The target was a CUB domain of the Drosophila melanogaster cubilin homolog.

Target sequence: CGSIYNALSGKFTSPYYPASYPPNIECLWLLEASMGNSLSLTLESMDLEKSESCNRDYLEVREESESGQLIGVYCGNEVPGVIHSRGAIWMKFKSDDDNVGEGFMASYNYE

Starting antibody Fv, numbered sequentially along VH and VL: VH: QVQLVQSGAEVKKPGASVKVSCKAFGYTFTSSAIHWVRQAPGQGLEWVGWILAYNGITNYAQKFQGRVTMTRDTSISTAYMELSRLRSDDTAVYYCARLDFRIFKIDIWGQGTMVTVSS VL: DIQMTQSPSSVSASVGDRVTIACRASESVYKELNWYQQRPGKAPQLLIYAVSTLQSGVPSRFSGSGSGTDFTLTINSLQPEDFATYYCQQDFGATPTFGGGTKLEIK

Structure prediction before any mutation:
Amino acid sequence: CGSIYNALSGKFTSPYYPASYPPNIECLWLLEASMGNSLSLTLESMDLEKSESCNRDYLEVREESESGQLIGVYCGNEVPGVIHSRGAIWMKFKSDDDNVGEGFMASYNYE
Amino acid sequence: QVQLVQSGAEVKKPGASVKVSCKAFGYTFTSSAIHWVRQAPGQGLEWVGWILAYNGITNYAQKFQGRVTMTRDTSISTAYMELSRLRSDDTAVYYCARLDFRIFKIDIWGQGTMVTVSS
Amino acid sequence: DIQMTQSPSSVSASVGDRVTIACRASESVYKELNWYQQRPGKAPQLLIYAVSTLQSGVPSRFSGSGSGTDFTLTINSLQPEDFATYYCQQDFGATPTFGGGTKLEIK
């Protein structure tokens, strides 16, 4: 699961959204940007297992790469506002070994 | 060696039920979903549904809602599809196929089970 | 459910030819589009995923392109083993669906 996106816009989901994501998975997305482009990322819906510090099932968003600056870590069903980046966006979805939710749907656009 | 082995061909009369099995070998069954896809003679592929091996959650194509039941037995790494109230247009080869959660692609297919429904 | 329409339903071609197969979705599936090859009497096999990524072991003469609703499978320099039926399949969301298939036959 996961992919590299390099078009003007895109949309993707957790596996089997909205039925149920599986446990013990890790999905990686890289939203590439060409020079001079910014990206906007919208979490259109989210239903991940809620945990105190989002350390069970979560969506992690960073600038550029796995080692890039953290933008946020999300779980539960309250979506953040639109996320803006001047460059690429790296995303990881991870689920642990117990109960699951419907998952998430996300979209991005070049700005 | 990763493979899925299905039960043998079945001949049924209209109105009966059929239950096809799909046994997994060579991988962790609970780290997968099993998709069921059928193919009528000379026709294309038609998705029937999937089952998550680890917890048994299912999703069925609308066409089969109320007639199909998918189950699994994790102790023997086996998935099952039961189709009830069979009609002649249910005659098809029924495939099980693995979606492994680490790669999230349907990559391994069973050999198929021919189900023939005739009066 | 998202309907997938393939064209043509069949094509006759010779070894060495270039063949193009089209697939259209009833609504956008973005990049969640896969291609399968089914040889006569065999189960399908994954050929291409995420529109254009070749599955391991698939020859470079196969390529995929497109996005949104319109997708294309291209086979350059057709080989004898390529005579098969090809299916597109979307996996956007929880309910995958297949195209009707394109049978590629020896001319």

All structures and binding outcomes here were predicted from modelled interfaces, and none was measured.

## VH Tyr54Ile

VH Tyr54Ile was predicted to boost binding. The starting design had no reliable docked position, whereas this mutant settled with its CDR-H2 isoleucine against target Pro23. A compact aliphatic side chain probably suited the proline ring better, and the mutant became the current lead.

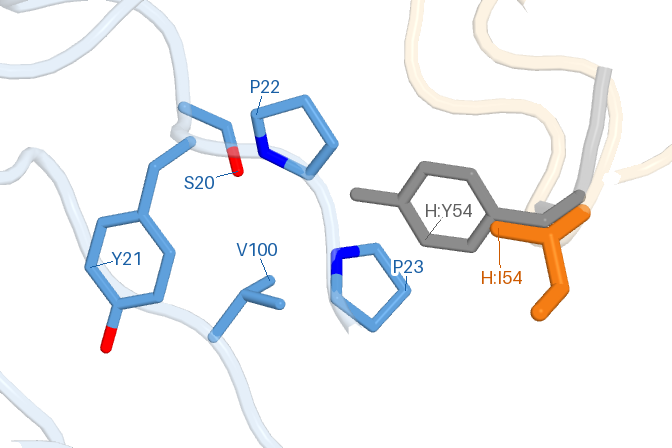
VH Tyr54Ile near target Pro22 and Pro23, with the old side chain gray, the new one orange and target residues blue. The close-ups each come from a single predicted structure, whose polar contacts are dashed; the description keeps to bonds found in a majority of the models.

## VH Trp50Met + Ile54Leu + Asn55Leu

With VH Trp50Met + Ile54Leu + Asn55Leu, predicted affinity fell sharply. In the lead, VH Trp50 lay against target Tyr16 and Ala19, VH Ile54 met target Pro23, and VH Asn55 grazed target Pro23 and Val100. The mutant no longer docked convincingly. Losing the broad indole was a plausible cause, though no change was isolated.

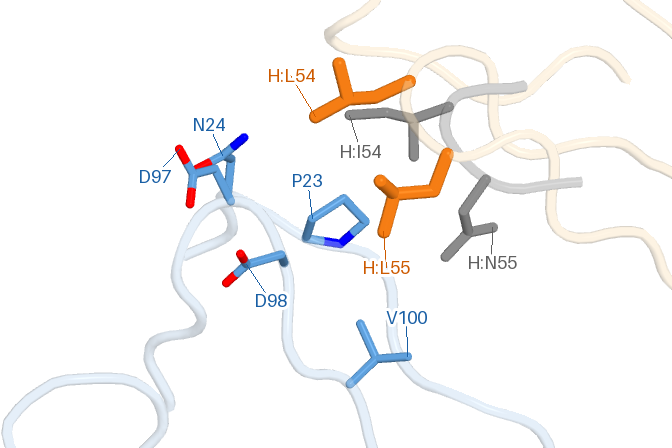
VH Ile54Leu + Asn55Leu near target Pro23, Asn24 and Val100.

## VH Ser31Arg + Leu52Tyr + VL Lys31Glu

VH Ser31Arg + Leu52Tyr + VL Lys31Glu was expected to help, and all three changes were kept. VH Arg31 hydrogen-bonded to the target Asn24 backbone, where serine had made no lasting contact. VH Leu52 had touched target Tyr16 and Pro22; tyrosine spread along target Ser20, Tyr21 and Pro22 and hydrogen-bonded to the Ser20 backbone.

VH Arg102 also gained a backbone bond to target Cys1, while VH Ala33 left target Tyr16. Neither residue at VL 31 engaged the target. The new hydrogen bonds may have explained the gain, but credit belonged to the set.

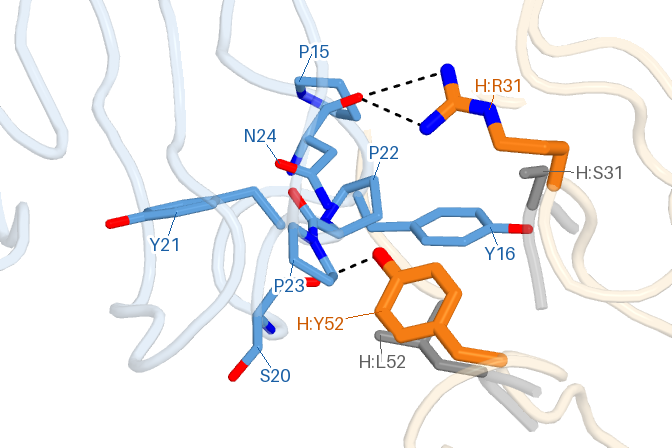
VH Ser31Arg + Leu52Tyr beside target Tyr16 and Ser20 through Asn24.

## VH His35Gly + VL Ala94Leu

VH His35Gly + VL Ala94Leu was predicted to be very harmful, leaving no credible pose. VH His35 had stood against target Tyr16 and hydrogen-bonded to it. VL Ala94 had nestled against target Tyr16 and Ala19, pairing backbones with target Tyr17. Glycine removed a polar partner and leucine may have crowded the same loop; either could have sufficed.

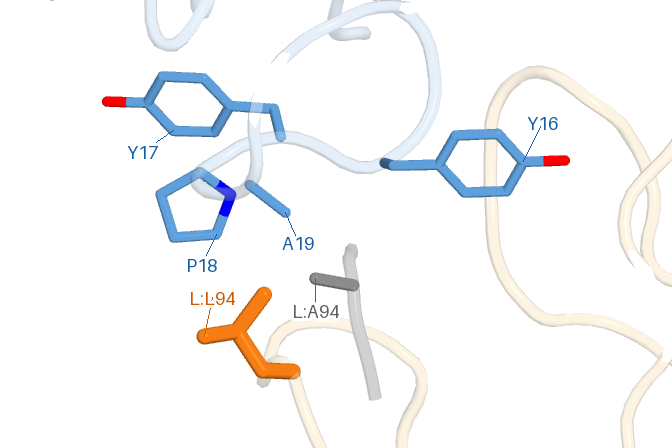
VL Ala94Leu beside target Tyr16 through Ala19.

## VH Phe101Leu

Predicted affinity fell with VH Phe101Leu. Leucine still met target Pro22, and VH Tyr52 picked up target Pro23. However, the hydrogen bonds to target Asn24 and Cys1 disappeared, as did the contact of VH Trp50 with target Ala19. The CDR-H3 ring seemed to help seat the wider interface.

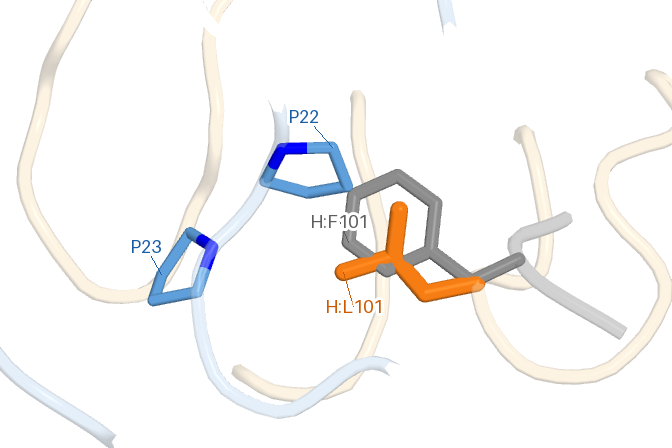
VH Phe101Leu near target Pro22 and Pro23.

## VL Tyr30Arg + Ala94Val

VL Tyr30Arg + Ala94Val was predicted to diminish binding severely, and the complex could not be modelled reliably. VL Tyr30 had covered target Gly10 and Lys11, so arginine may have brought like charges together. Branched valine may also have obstructed the backbone pairing of VL 94 with target Tyr17.

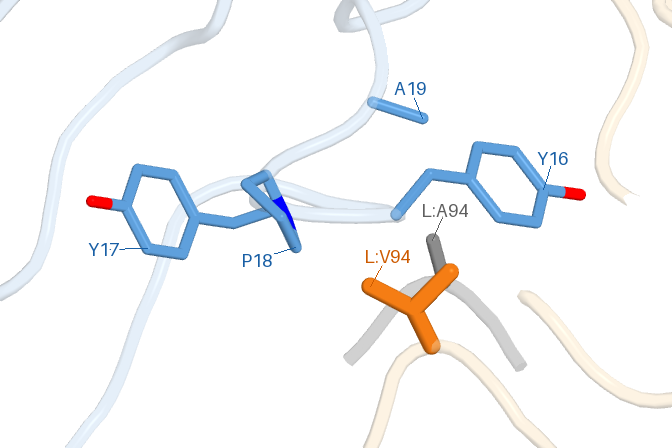
VL Ala94Val beside target Tyr16 through Ala19.

## VH Arg102Gln

VH Arg102Gln was predicted to be harmless but offered no gain, so arginine stayed. Both residues bonded to target Cys1 backbone to backbone, which presumably made the side chain unimportant.

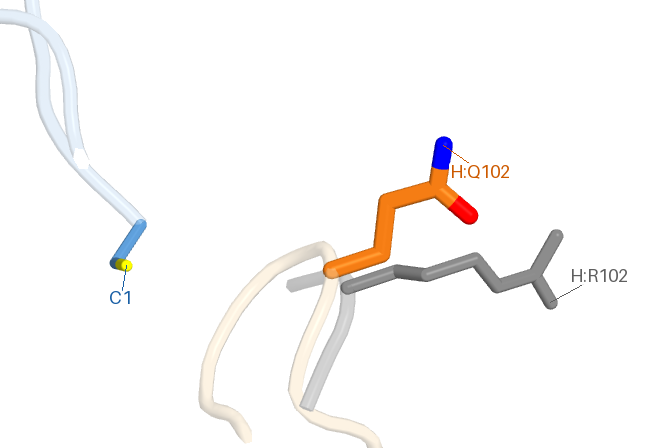
VH Arg102Gln beside target Cys1.

## VH Leu99Ile + VL Phe92Trp + Gly93Leu

Predicted affinity rose with VH Leu99Ile + VL Phe92Trp + Gly93Leu, which became the current lead. VH 99 retained its contact with target Tyr16. In CDR-L3, the larger VL Trp92 kept target Lys11 and Thr13 while trading Met105 for Phe12. VL Leu93 rested on target Tyr17, which glycine had only brushed. Added nonpolar burial by this loop was a likely explanation, although the contributions could not be separated.

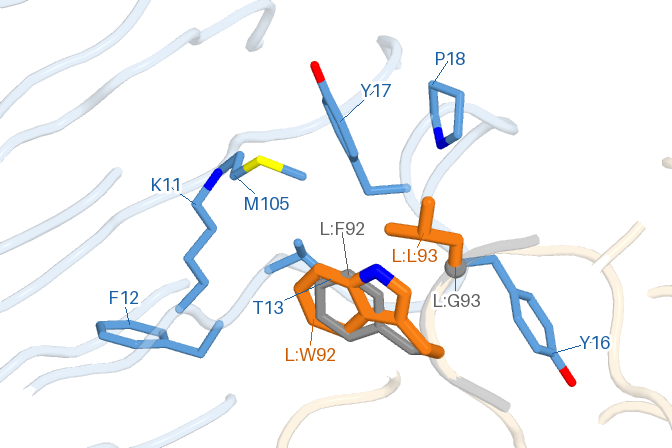
VL Phe92Trp + Gly93Leu near target Lys11, Phe12, Thr13, Tyr17 and Met105.

## VL Ala94Ser

VL Ala94Ser left predicted affinity about level and was not adopted. Serine preserved the contact with target Tyr16 and the backbone bond to target Tyr17. It also reached target Ala19, which alanine no longer touched in this lead. The site evidently had room for a hydroxyl.

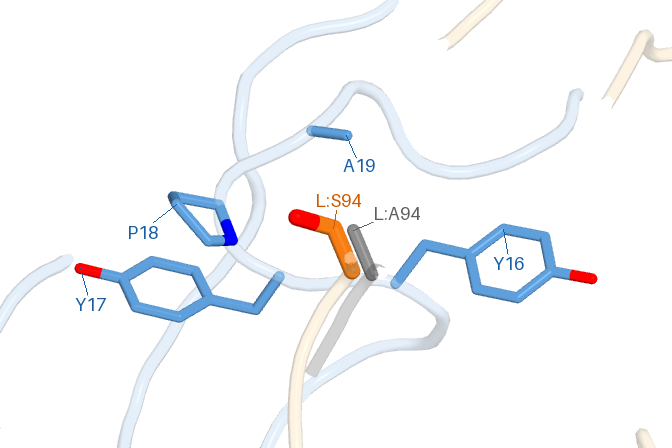
VL Ala94Ser beside target Tyr16 through Ala19.

## VL Ala94Ser + Pro96Val

VL Ala94Ser + Pro96Val was predicted to be helpful, and both changes were carried forward. Serine again added target Ala19, while neither proline nor valine at VL 96 held a target contact. Since serine alone had been neutral, valine appeared to make the difference, by itself or together with serine. The contacts did not explain this, though replacing proline may have relaxed CDR-L3.

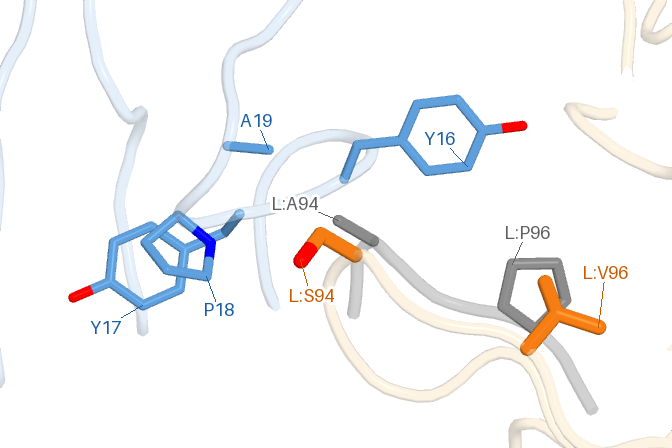
VL Ala94Ser + Pro96Val with target Tyr16 through Ala19.

## VH Arg102Glu

VH Arg102Glu was expected neither to help nor to hurt, and the lead stood. The backbone bond to target Cys1 survived even this charge reversal, again suggesting that the main chain did the work.

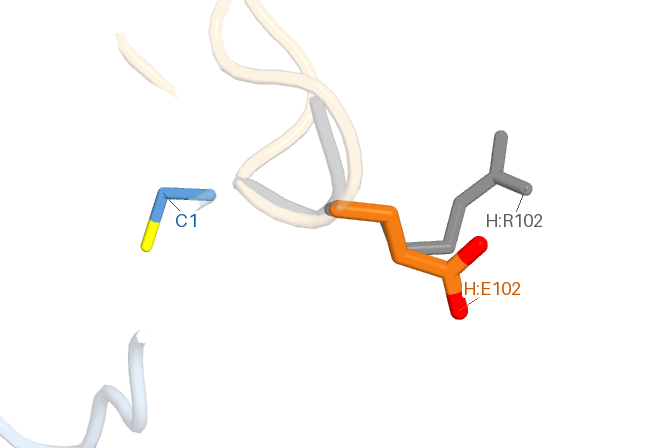
VH Arg102Glu beside target Cys1.

## VH Ile57Gln + VL Tyr30Phe + Glu32Asp

VH Ile57Gln + VL Tyr30Phe + Glu32Asp was expected to hurt badly. VH Ile57 had pressed against target Ser20, whereas glutamine only skimmed target Ala19 and Ser20. VL Ser94 lost target Ala19, although VH Ala33 regained target Tyr16. VL Phe30 kept tyrosine's contacts with target Gly10 and Lys11, and VL 32 remained unengaged. Looser CDR-H2 packing may have contributed, but these modest shifts did not fully explain so large a drop.

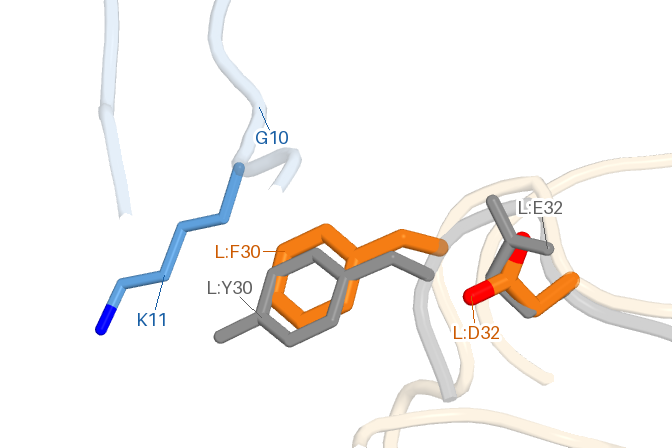
VL Tyr30Phe + Glu32Asp near target Gly10 and Lys11.

## VH His35Phe + Tyr52Phe + Asn55Ile

For VH His35Phe + Tyr52Phe + Asn55Ile, predicted affinity fell steeply. VH Phe35 lost histidine's hydrogen bond to target Tyr16. VH Phe52 kept its packing but, lacking the hydroxyl, lost the bond to target Ser20. The bonds to target Asn24 and Cys1 went too. New nonpolar contacts, including VH Ile55 on target Val100, apparently could not compensate for the missing polar anchors.

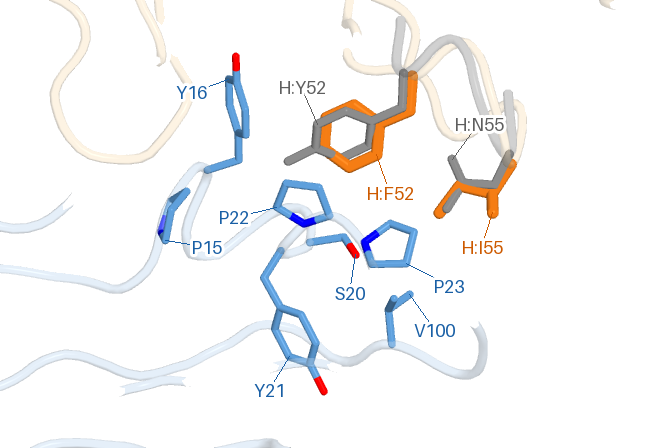
VH Tyr52Phe + Asn55Ile near target Tyr16, Ser20, Pro22 and Val100.

## VH Phe101Leu in a new background

On the updated lead, VH Phe101Leu was predicted to diminish binding. Phenylalanine by now bridged target Pro22 and Ile25, while leucine merely grazed target Cys1. Both backgrounds thus suggested that this nonpolar patch preferred the reach and flat face of a ring.

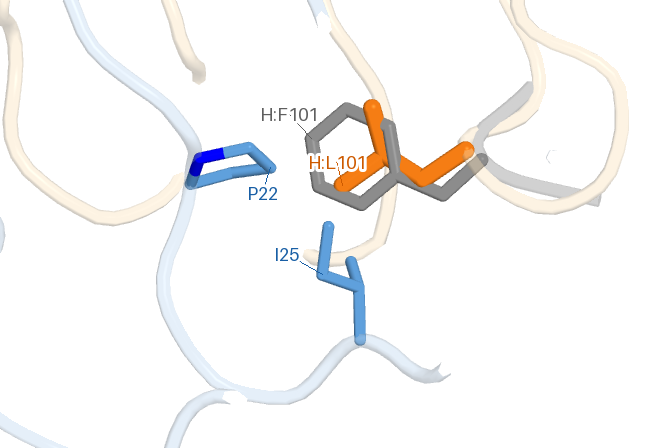
VH Phe101Leu near target Pro22 and Ile25.

## VH Ile99Tyr

VH Ile99Tyr was predicted to be harmful. Isoleucine made only glancing contact with target Tyr16 in this lead, and in the mutant both VH Tyr99 and VH Ala33 lay against it. But VH Phe104 lost that same residue, VH Phe101 lost target Ile25, and the bond to target Cys1 broke. The extra bulk probably displaced the rest of CDR-H3.

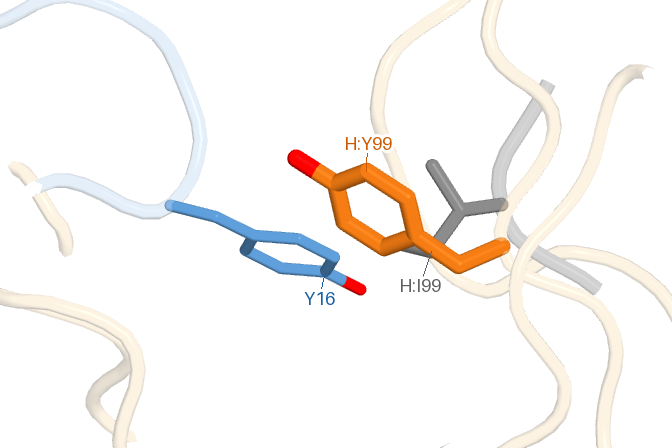
VH Ile99Tyr beside target Tyr16.

## VL Tyr30Asp

VL Tyr30Asp was expected to hurt greatly. Tyrosine had covered target Gly10 and Lys11, but aspartate scarcely reached the lysine despite its complementary charge. VL Trp92 also lost target Thr13, and VH Phe101 and Phe104 lost target Ile25 and Tyr16, respectively. Ring packing seemed to matter more here than charge.

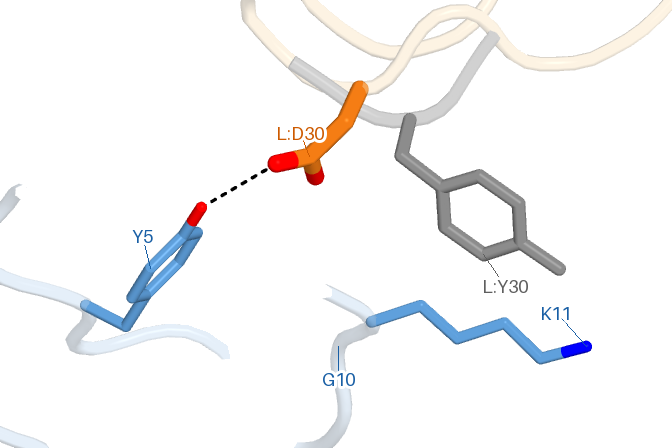
VL Tyr30Asp near target Tyr5, Gly10 and Lys11.

## The best design and what the target favored

The best design was the lead reached with VL Ala94Ser + Pro96Val. It also carried VH Ser31Arg + Leu52Tyr + Tyr54Ile + Leu99Ile and VL Lys31Glu + Phe92Trp + Gly93Leu. Its predicted binding was far better than the start's, with moderate confidence in the modelled interface.

Final sequence: VH: QVQLVQSGAEVKKPGASVKVSCKAFGYTFTRSAIHWVRQAPGQGLEWVGWIYAINGITNYAQKFQGRVTMTRDTSISTAYMELSRLRSDDTAVYYCARIDFRIFKIDIWGQGTMVTVSS VL: DIQMTQSPSSVSASVGDRVTIACRASESVYEELNWYQQRPGKAPQLLIYAVSTLQSGVPSRFSGSGSGTDFTLTINSLQPEDFATYYCQQDWLSTVTFGGGTKLEIK

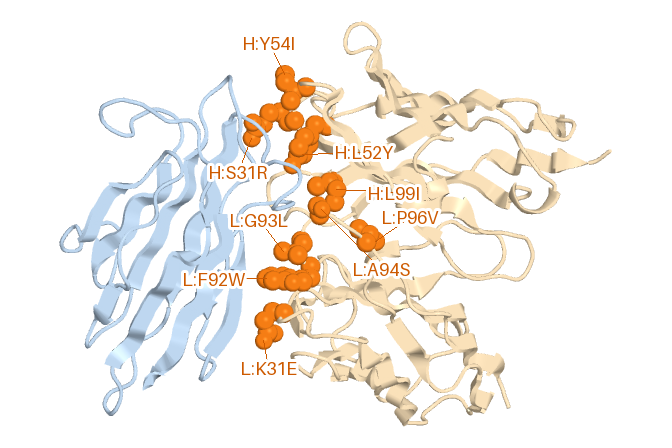
The final complex, with the target pale blue, the binder pale orange and side chains that differ from the start as orange spheres.

The predictions favored a binder that enclosed the target stretch from Pro15 to Ile25. Target Tyr16 was central, hydrogen-bonded by VH His35 and surrounded by the rings of VH Trp50, Tyr52 and Phe104. Target Pro22 and Ile25 suited an aromatic VH 101, and target Pro23 a compact aliphatic VH 54. Exposed target backbone offered hydrogen bonds to the side chains of VH Arg31 and Tyr52 and the main chains of VL 94 and VH 102, the last tolerating either charge. Alongside, the favored designs laid aromatic VL 30 and VL 92 over target Gly10 through Thr13, and a nonpolar VL 93 on target Tyr17.

Single changes argued against leucine at VH 101, tyrosine at VH 99 and aspartate at VL 30. Less directly, the combined changes favored keeping VL 94 small, VH 57 nonpolar, and the hydrogen-bonding groups at VH 35 and VH 52 intact.